The target was the transcription modulator YdgT: MTAQDYLLKFRKVNTSESLEKLFDHLNYSLEDSNEIINMYRAADHRRAELASGGRLFDLGQVPKSVWRYVV

The starting nanobody, numbered sequentially along its chain, was: QVQLVESGGGLVQAGGSLRLSCAASGFTSDDYSMAWFRRAPGKEREFVAAIILLKDVTYYTDSVKGRFTISRDHAKNTVSLQMNSLRPEDTAVYYCARGILRSIGESEEQYAYWGQGTRVTVSA

The two are predicted to dock like this:
Amino acid sequence: MTAQDYLLKFRKVNTSESLEKLFDHLNYSLEDSNEIINMYRAADHRRAELASGGRLFDLGQVPKSVWRYVV
Amino acid sequence: QVQLVESGGGLVQAGGSLRLSCAASGFTSDDYSMAWFRRAPGKEREFVAAIILLKDVTYYTDSVKGRFTISRDHAKNTVSLQMNSLRPEDTAVYYCARGILRSIGESEEQYAYWGQGTRVTVSA
Repeated sequence: MTAQDYLLKFRKVNTSESLEKLFDHLNYSLEDSNEIINMYRAADHRRAELASGGRLFDLGQVPKSVWRYVV
Repeated sequence: QVQLVESGGGLVQAGGSLRLSCAASGFTSDDYSMAWFRRAPGKEREFVAAIILLKDVTYYTDSVKGRFTISRDHAKNTVSLQMNSLRPEDTAVYYCARGILRSIGESEEQYAYWGQGTRVTVSA
């Protein structure tokens, strides 16, 4: 699965709690390095979207200022 | 308190090799990523490589793939960057950084802790 595919999975949930539960499941179950990287990129991206009040950004287009709100 | 100290920078001829090290101090969980960034003269700091410590998974910017290797030294709680086939365009100050919880990214704002940098000069 690509980072975009994982982002679509993460976009099905709308709270930090549900996002981190899905992340934890994938983090323990994934073994392939490329899958793990793609999943981590998507999770970070979705964390930034939720920190922006749920605004959606294209992959790689999160404004620099948004990252300071991701805890 | 986490402190990051880079070492191993220097002058090297094009085609040569250099190994950078980043010593982390303090108790750390493996819940973080570690990364190398670099700043070339007149440019902004750019991402080079990262390692996800819990998974031992590595990730590289395209321009260094196949030439640079990030690794963890199990004996010393250090992260290293082995740089092979160096080019003049690799000349920069190299910074070690530690990510926020469970993060991997190419933006410097995704990294919470930074070293002071080590200079690498690659001569033609």

Structures and effects on binding alike were computational predictions, not measurements.

## Trial 1: V57R, R102W, E106Y

The nanobody's Val57, in CDR2, lay against target Ser33, Ile36 and Ile37. In CDR3, Arg102 formed salt bridges with target Glu20 and Asp24, and Glu106 with target Arg41. The variant ranked far worse than the start. No reliable pose emerged, leaving the responsible mutation unknown.

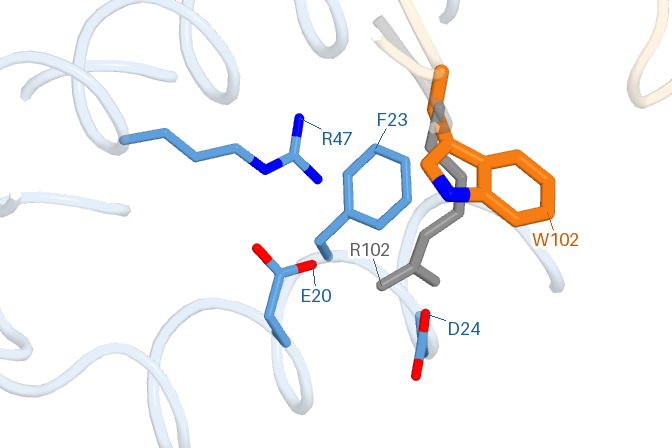
R102W is shown near target Glu20, Phe23, Asp24 and Arg47, with the old side chain gray, the new orange and the target blue. Only one of the repeated predictions is pictured each time, with dashes for its possible hydrogen bonds; the description keeps to bonds found in a majority of the models.

## Trial 2: K55L, S103N

Lys55 in CDR2 hydrogen-bonded to the target backbone at Asn27 and Leu30, and Ser103 in CDR3 to target Asp44. Replacing both was predicted to be strongly deleterious. The nanobody could not be placed confidently; leucine's inability to donate side-chain hydrogen bonds may have contributed.

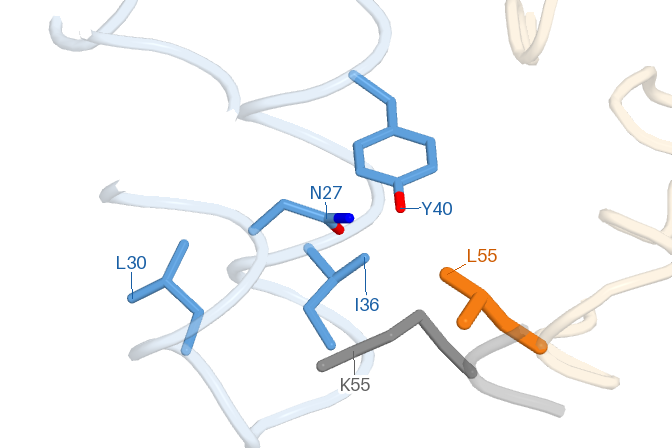
K55L appears beside target Asn27, Leu30 and Ile36.

## Trial 3: I52L, E106N

Ile52 in CDR2 rested on target Tyr40, while Glu106 paired with target Arg41. The modelled interaction was about unchanged. In a shifted pose, Leu52 touched target Ile37 and Tyr40, and Asn106 had no steady partner, suggesting that the salt bridge was dispensable.

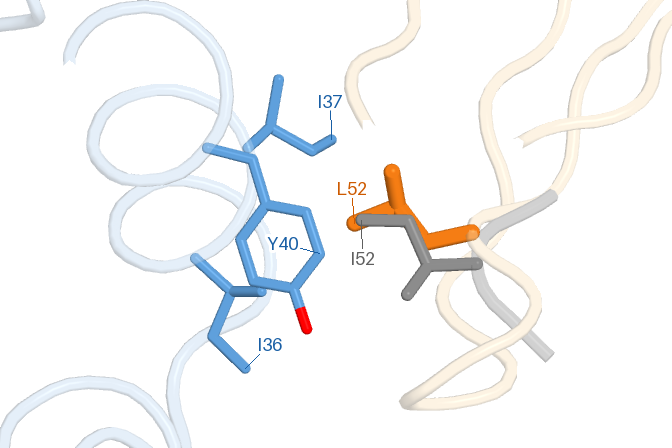
I52L appears with target Ile36, Ile37 and Tyr40.

## Trial 4: S103G

This mutation removed the Ser103 hydroxyl that bonded to target Asp44. It was computed to be favorable, and the variant became the parent for subsequent trials.

Gly103 bonded to Asp44 through its backbone. Nearby, binder Ile100, Leu101 and Arg102 gained packing against target Trp67, Asp44 and Tyr40, respectively, although Arg102 and Ile104 lost some other contacts. Glycine's small size and flexibility probably let CDR3 settle against the target helix.

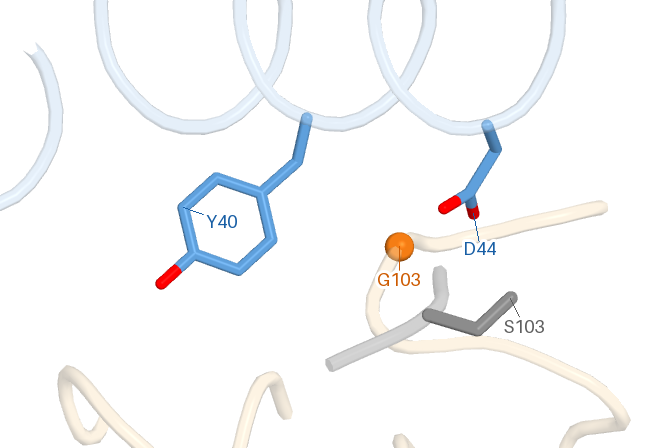
S103G is shown with target Tyr40 and Asp44.

## Trial 5: K55W, Y59E, G103N

In the parent, Lys55 bonded to the target backbone, Tyr59 in CDR2 touched target Ile37, and Gly103 bonded to target Asp44. The modelled interaction got much weaker. With no dependable pose, crowding at binder positions 55 and 103 was only a possible explanation.

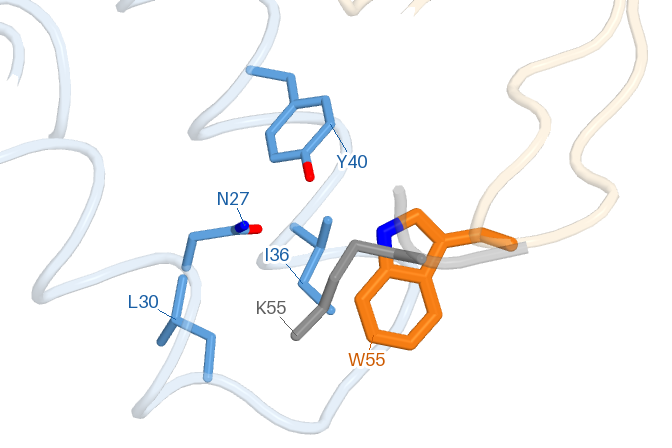
K55W appears near target Asn27, Leu30 and Tyr40.

## Trial 6: I100Y, R102E, I104E

Within CDR3, Ile100 touched target Trp67, Arg102 paired with target Glu20, and Ile104 grazed target Ile37 and Arg41. These mutations were expected to reduce affinity sharply. The pose became uncertain, perhaps because new carboxylates were repelled by target Glu20 and Asp44.

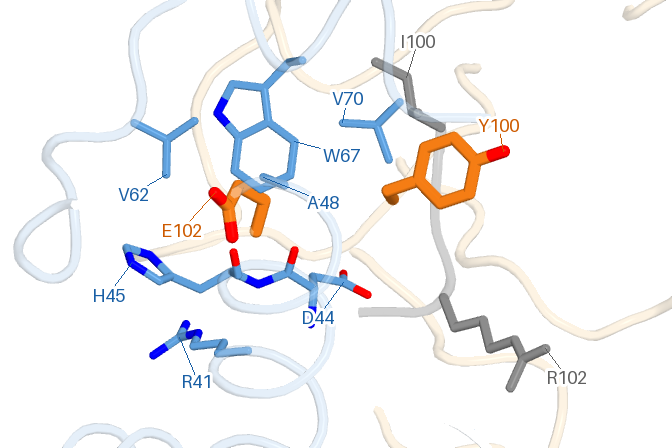
R102E and I100Y are laid onto the parent's pose, with target Asp44, Trp67 and Val70.

## Trial 7: L54V

Leu54 in CDR2 only brushed target Tyr40. Shortening it was predicted to be neutral, and the parent was retained. Val54 packed against Tyr40 while binder Arg102 lost its salt bridge to target Glu20, changes that may have offset each other.

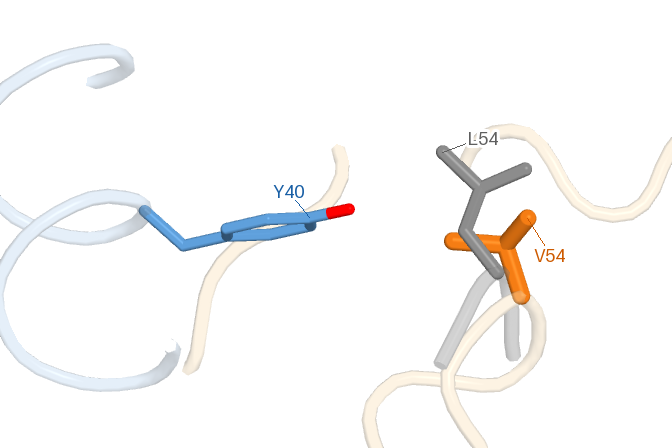
L54V is shown beside target Tyr40.

## Trial 8: V57Q, I100V

The binder's Val57 sat against target Ser33, Ile36 and Ile37, and its Ile100 against target Trp67. The variant ranked better and became the parent.

Gln57 kept that packing and added a hydrogen bond to Ser33, while Val100 moved to target Val71. Binder Arg102 regained its salt bridge to target Asp24 and backbone hydrogen bond to Arg47. The added polar contacts may have helped, but neither mutation was tested alone.

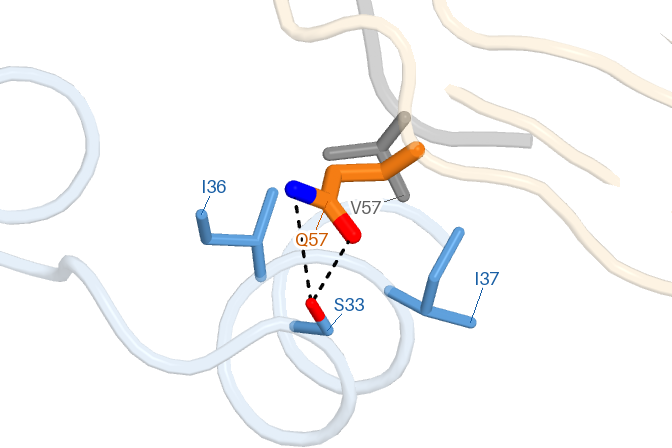
V57Q appears with target Ser33, Ile36 and Ile37.

## Trial 9: L101N, Q110M

In CDR3, Leu101 packed against target Asp44 and Val70, while Gln110 bonded to Asp44 and touched target Trp67. The pair was computed to be highly unfavorable. Asn101 touched target Val71 instead, and Met110 packed without hydrogen bonding. Binder Gly103 also lost its bond to Asp44, so that carboxylate was probably left poorly satisfied.

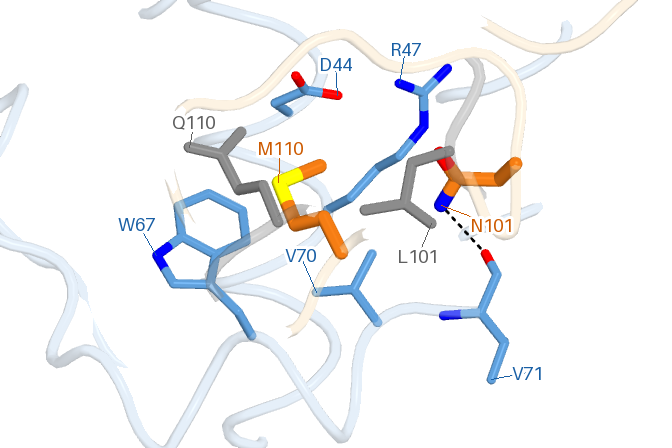
L101N and Q110M appear with target Asp44, Trp67, Val70 and Val71.

## Trial 10: I52M, Y59R, V100I

The parent's Ile52 contacted target Ile37 and Tyr40, its Tyr59 target Ile37 and Arg41, and its Val100 target Val71. Together, the mutations greatly weakened the modelled interaction. Met52 kept the same partners and Ile100 reached target Trp67 and Val70, but Arg59 made no stable contact. Lost aromatic packing and repulsion from Arg41 were plausible causes.

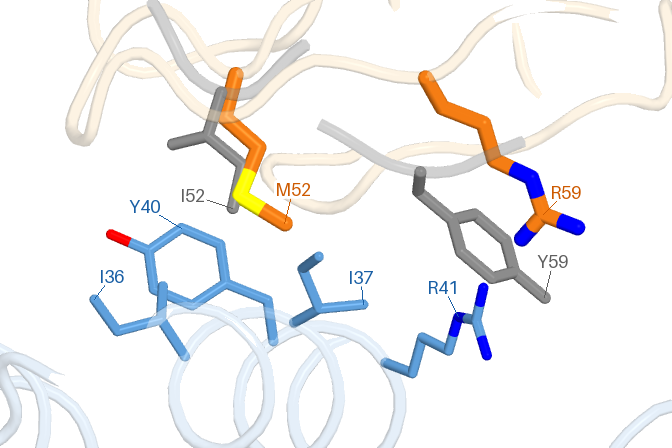
I52M and Y59R are shown with target Ile37, Tyr40 and Arg41.

## Trial 11: A112D

Ala112 in CDR3 lightly touched target Val71. Aspartate here was expected to reduce affinity. It found no steady partner, and binder Val100 shifted from target Val71 to Val70. A charge probably suited this nonpolar edge poorly.

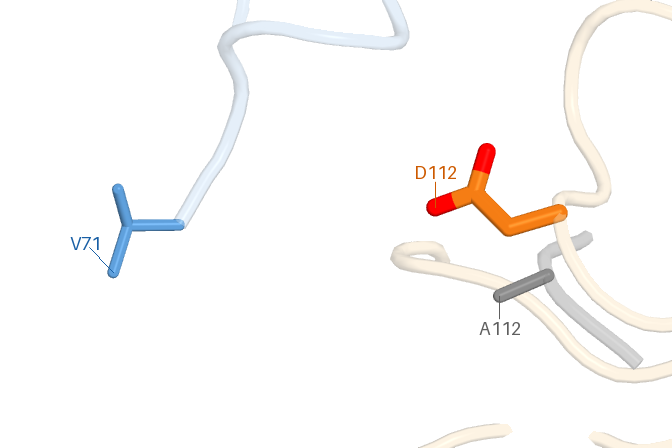
A112D appears near target Val71.

## Trial 12: K55R, Y59A, R102K

The binder's Lys55 bonded to the backbone of target Asn27, Tyr59 covered target Ile37 and Arg41, and Arg102 paired with target Glu20 and Asp24. This combination ranked far worse. Arg55 gained hydrogen bonds and packing, but Ala59 lost contact, and Lys102 kept the Glu20 salt bridge without Asp24. Removing the tyrosine ring may have outweighed any gains.

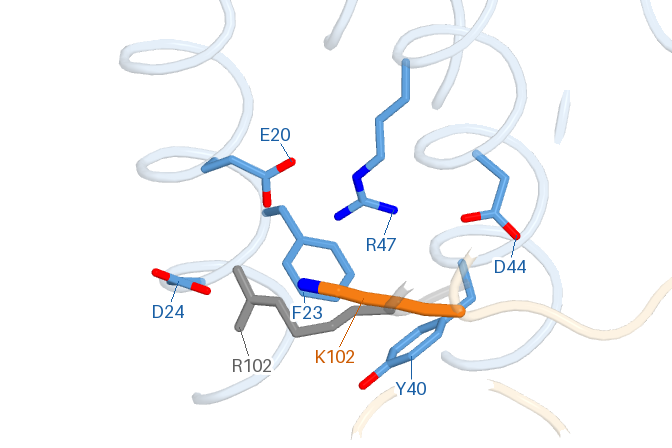
R102K is shown among target Glu20, Asp24, Tyr40 and Arg47.

## Trial 13: L101M, G103K, I104W

All three CDR3 residues contacted target Asp44; Leu101 also touched target Val70, and Ile104 target Tyr40 and Arg41. The mutations were predicted to be severely deleterious. No convincing pose remained, possibly because this closely fitted loop lacked room for bulkier side chains.

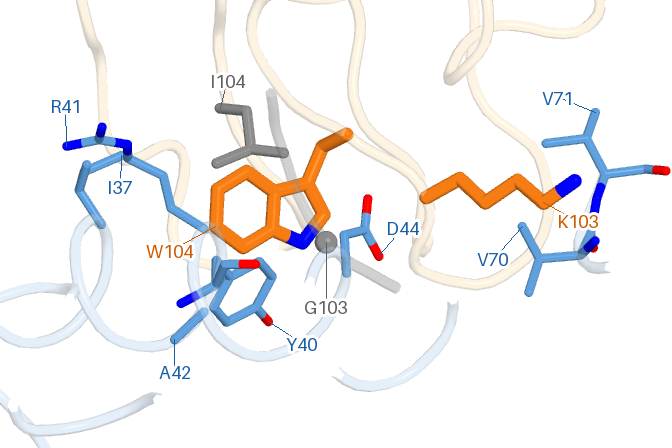
I104W and G103K are laid onto the parent's pose, near target Tyr40, Arg41 and Asp44.

## Trial 14: K55R, Q57V, R102Y

The parent's Lys55 bonded to target Asn27, and its Gln57 to target Ser33. Its Arg102 paired with target Glu20 and Asp24 but lay near the target's like-charged Arg47. The combination was expected to enhance affinity and became the parent.

Arg55 hydrogen-bonded to target Asn27 and the Leu30 backbone, packed against Ile36 and Tyr40, and formed a salt bridge with Glu31. Val57 preserved packing without the hydrogen bond. Tyr102 lay against target Tyr40 and Arg47, with a backbone hydrogen bond to Asp44. Arginine's broader bonding at 55 and relief of repulsion at 102 were likely contributors, though their shares could not be separated.

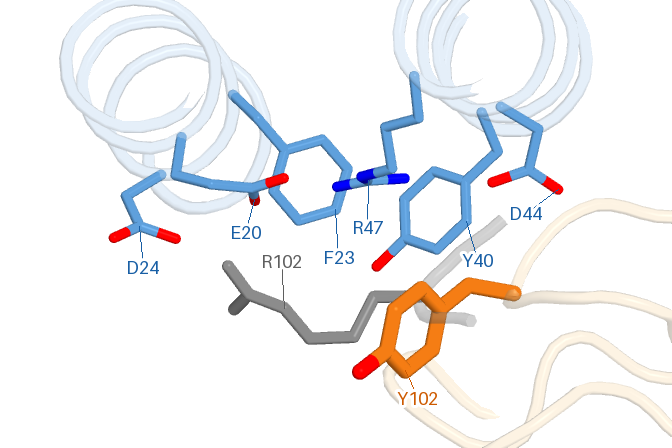
R102Y appears with target Tyr40, Asp44 and Arg47.

## Trial 15: G103L, E109R

In CDR3, Gly103 bonded to target Asp44, while Glu109 skimmed target Gly60, Val62 and Trp67. The modelled interaction became far weaker. There was no trustworthy pose, but leucine may have blocked the close approach that glycine allowed.

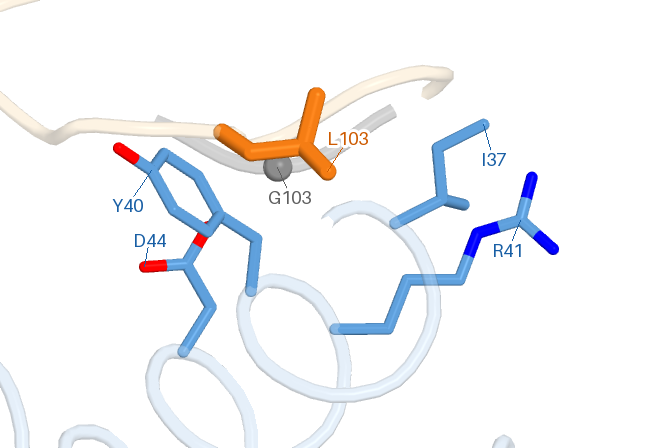
G103L is shown near target Tyr40, Arg41 and Asp44.

## Trial 16: R55S, L101H, E109I

The binder's Arg55 engaged target Asn27, Leu30 and Glu31, Leu101 packed against target Asp44, Arg47 and Val70, and Glu109 made only glancing contact. The substitutions were computed to be very unfavorable. The pose was unresolved; serine's short reach and histidine's polarity may both have contributed.

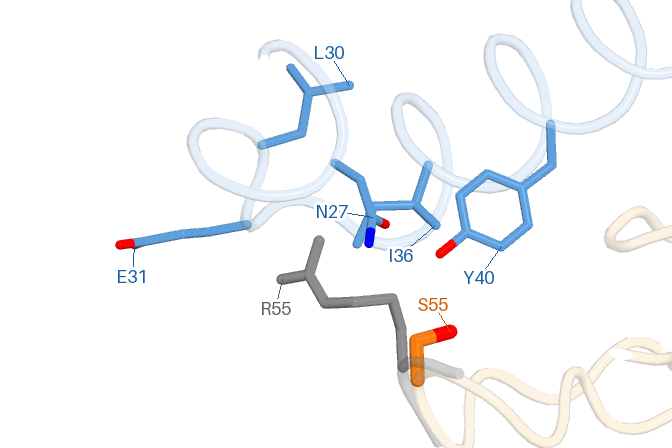
R55S appears beside target Asn27, Leu30 and Glu31.

## The final design and the target's preferences

The best design came from trial 14 and carried K55R, I100V, R102Y and S103G, with position 57 back to valine. It ranked far better than the start, with a confidently predicted interface.

Its sequence was: QVQLVESGGGLVQAGGSLRLSCAASGFTSDDYSMAWFRRAPGKEREFVAAIILLRDVTYYTDSVKGRFTISRDHAKNTVSLQMNSLRPEDTAVYYCARGVLYGIGESEEQYAYWGQGTRVTVSA

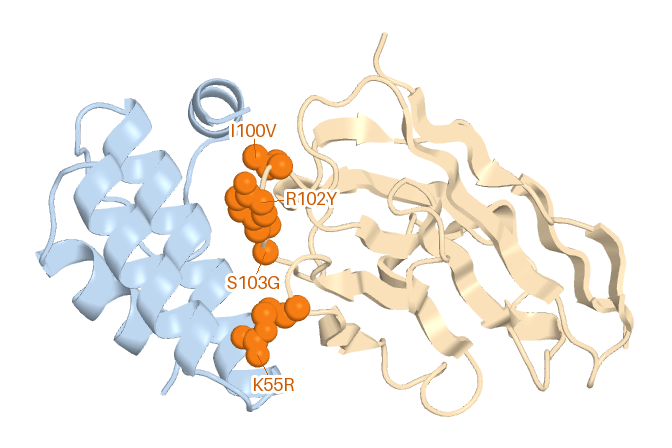
The final complex shows the target in pale blue and the binder in pale orange, with side chains that differ from the start as orange spheres.

In CDR2, the predictions favored nonpolar packing by Ile52, Leu54, Val57 and Tyr59 across target Ile36, Ile37 and Tyr40, with glutamine also accommodated at 57. At binder position 55, they favored a long, positive hydrogen-bond donor reaching target Asn27, Leu30 and Glu31.

In CDR3, they favored aliphatic side chains at 100 and 101 facing target Trp67, Val70 and Val71, tyrosine at 102 against target Tyr40 and Arg47, and glycine at 103 bonding to target Asp44.

They disfavored aspartate at binder position 112. On the less certain evidence of combined mutations, they also argued against large side chains at 103, polar replacements at 101, removing the Tyr59 ring, and stripping target Asp44 of its hydrogen-bond partners.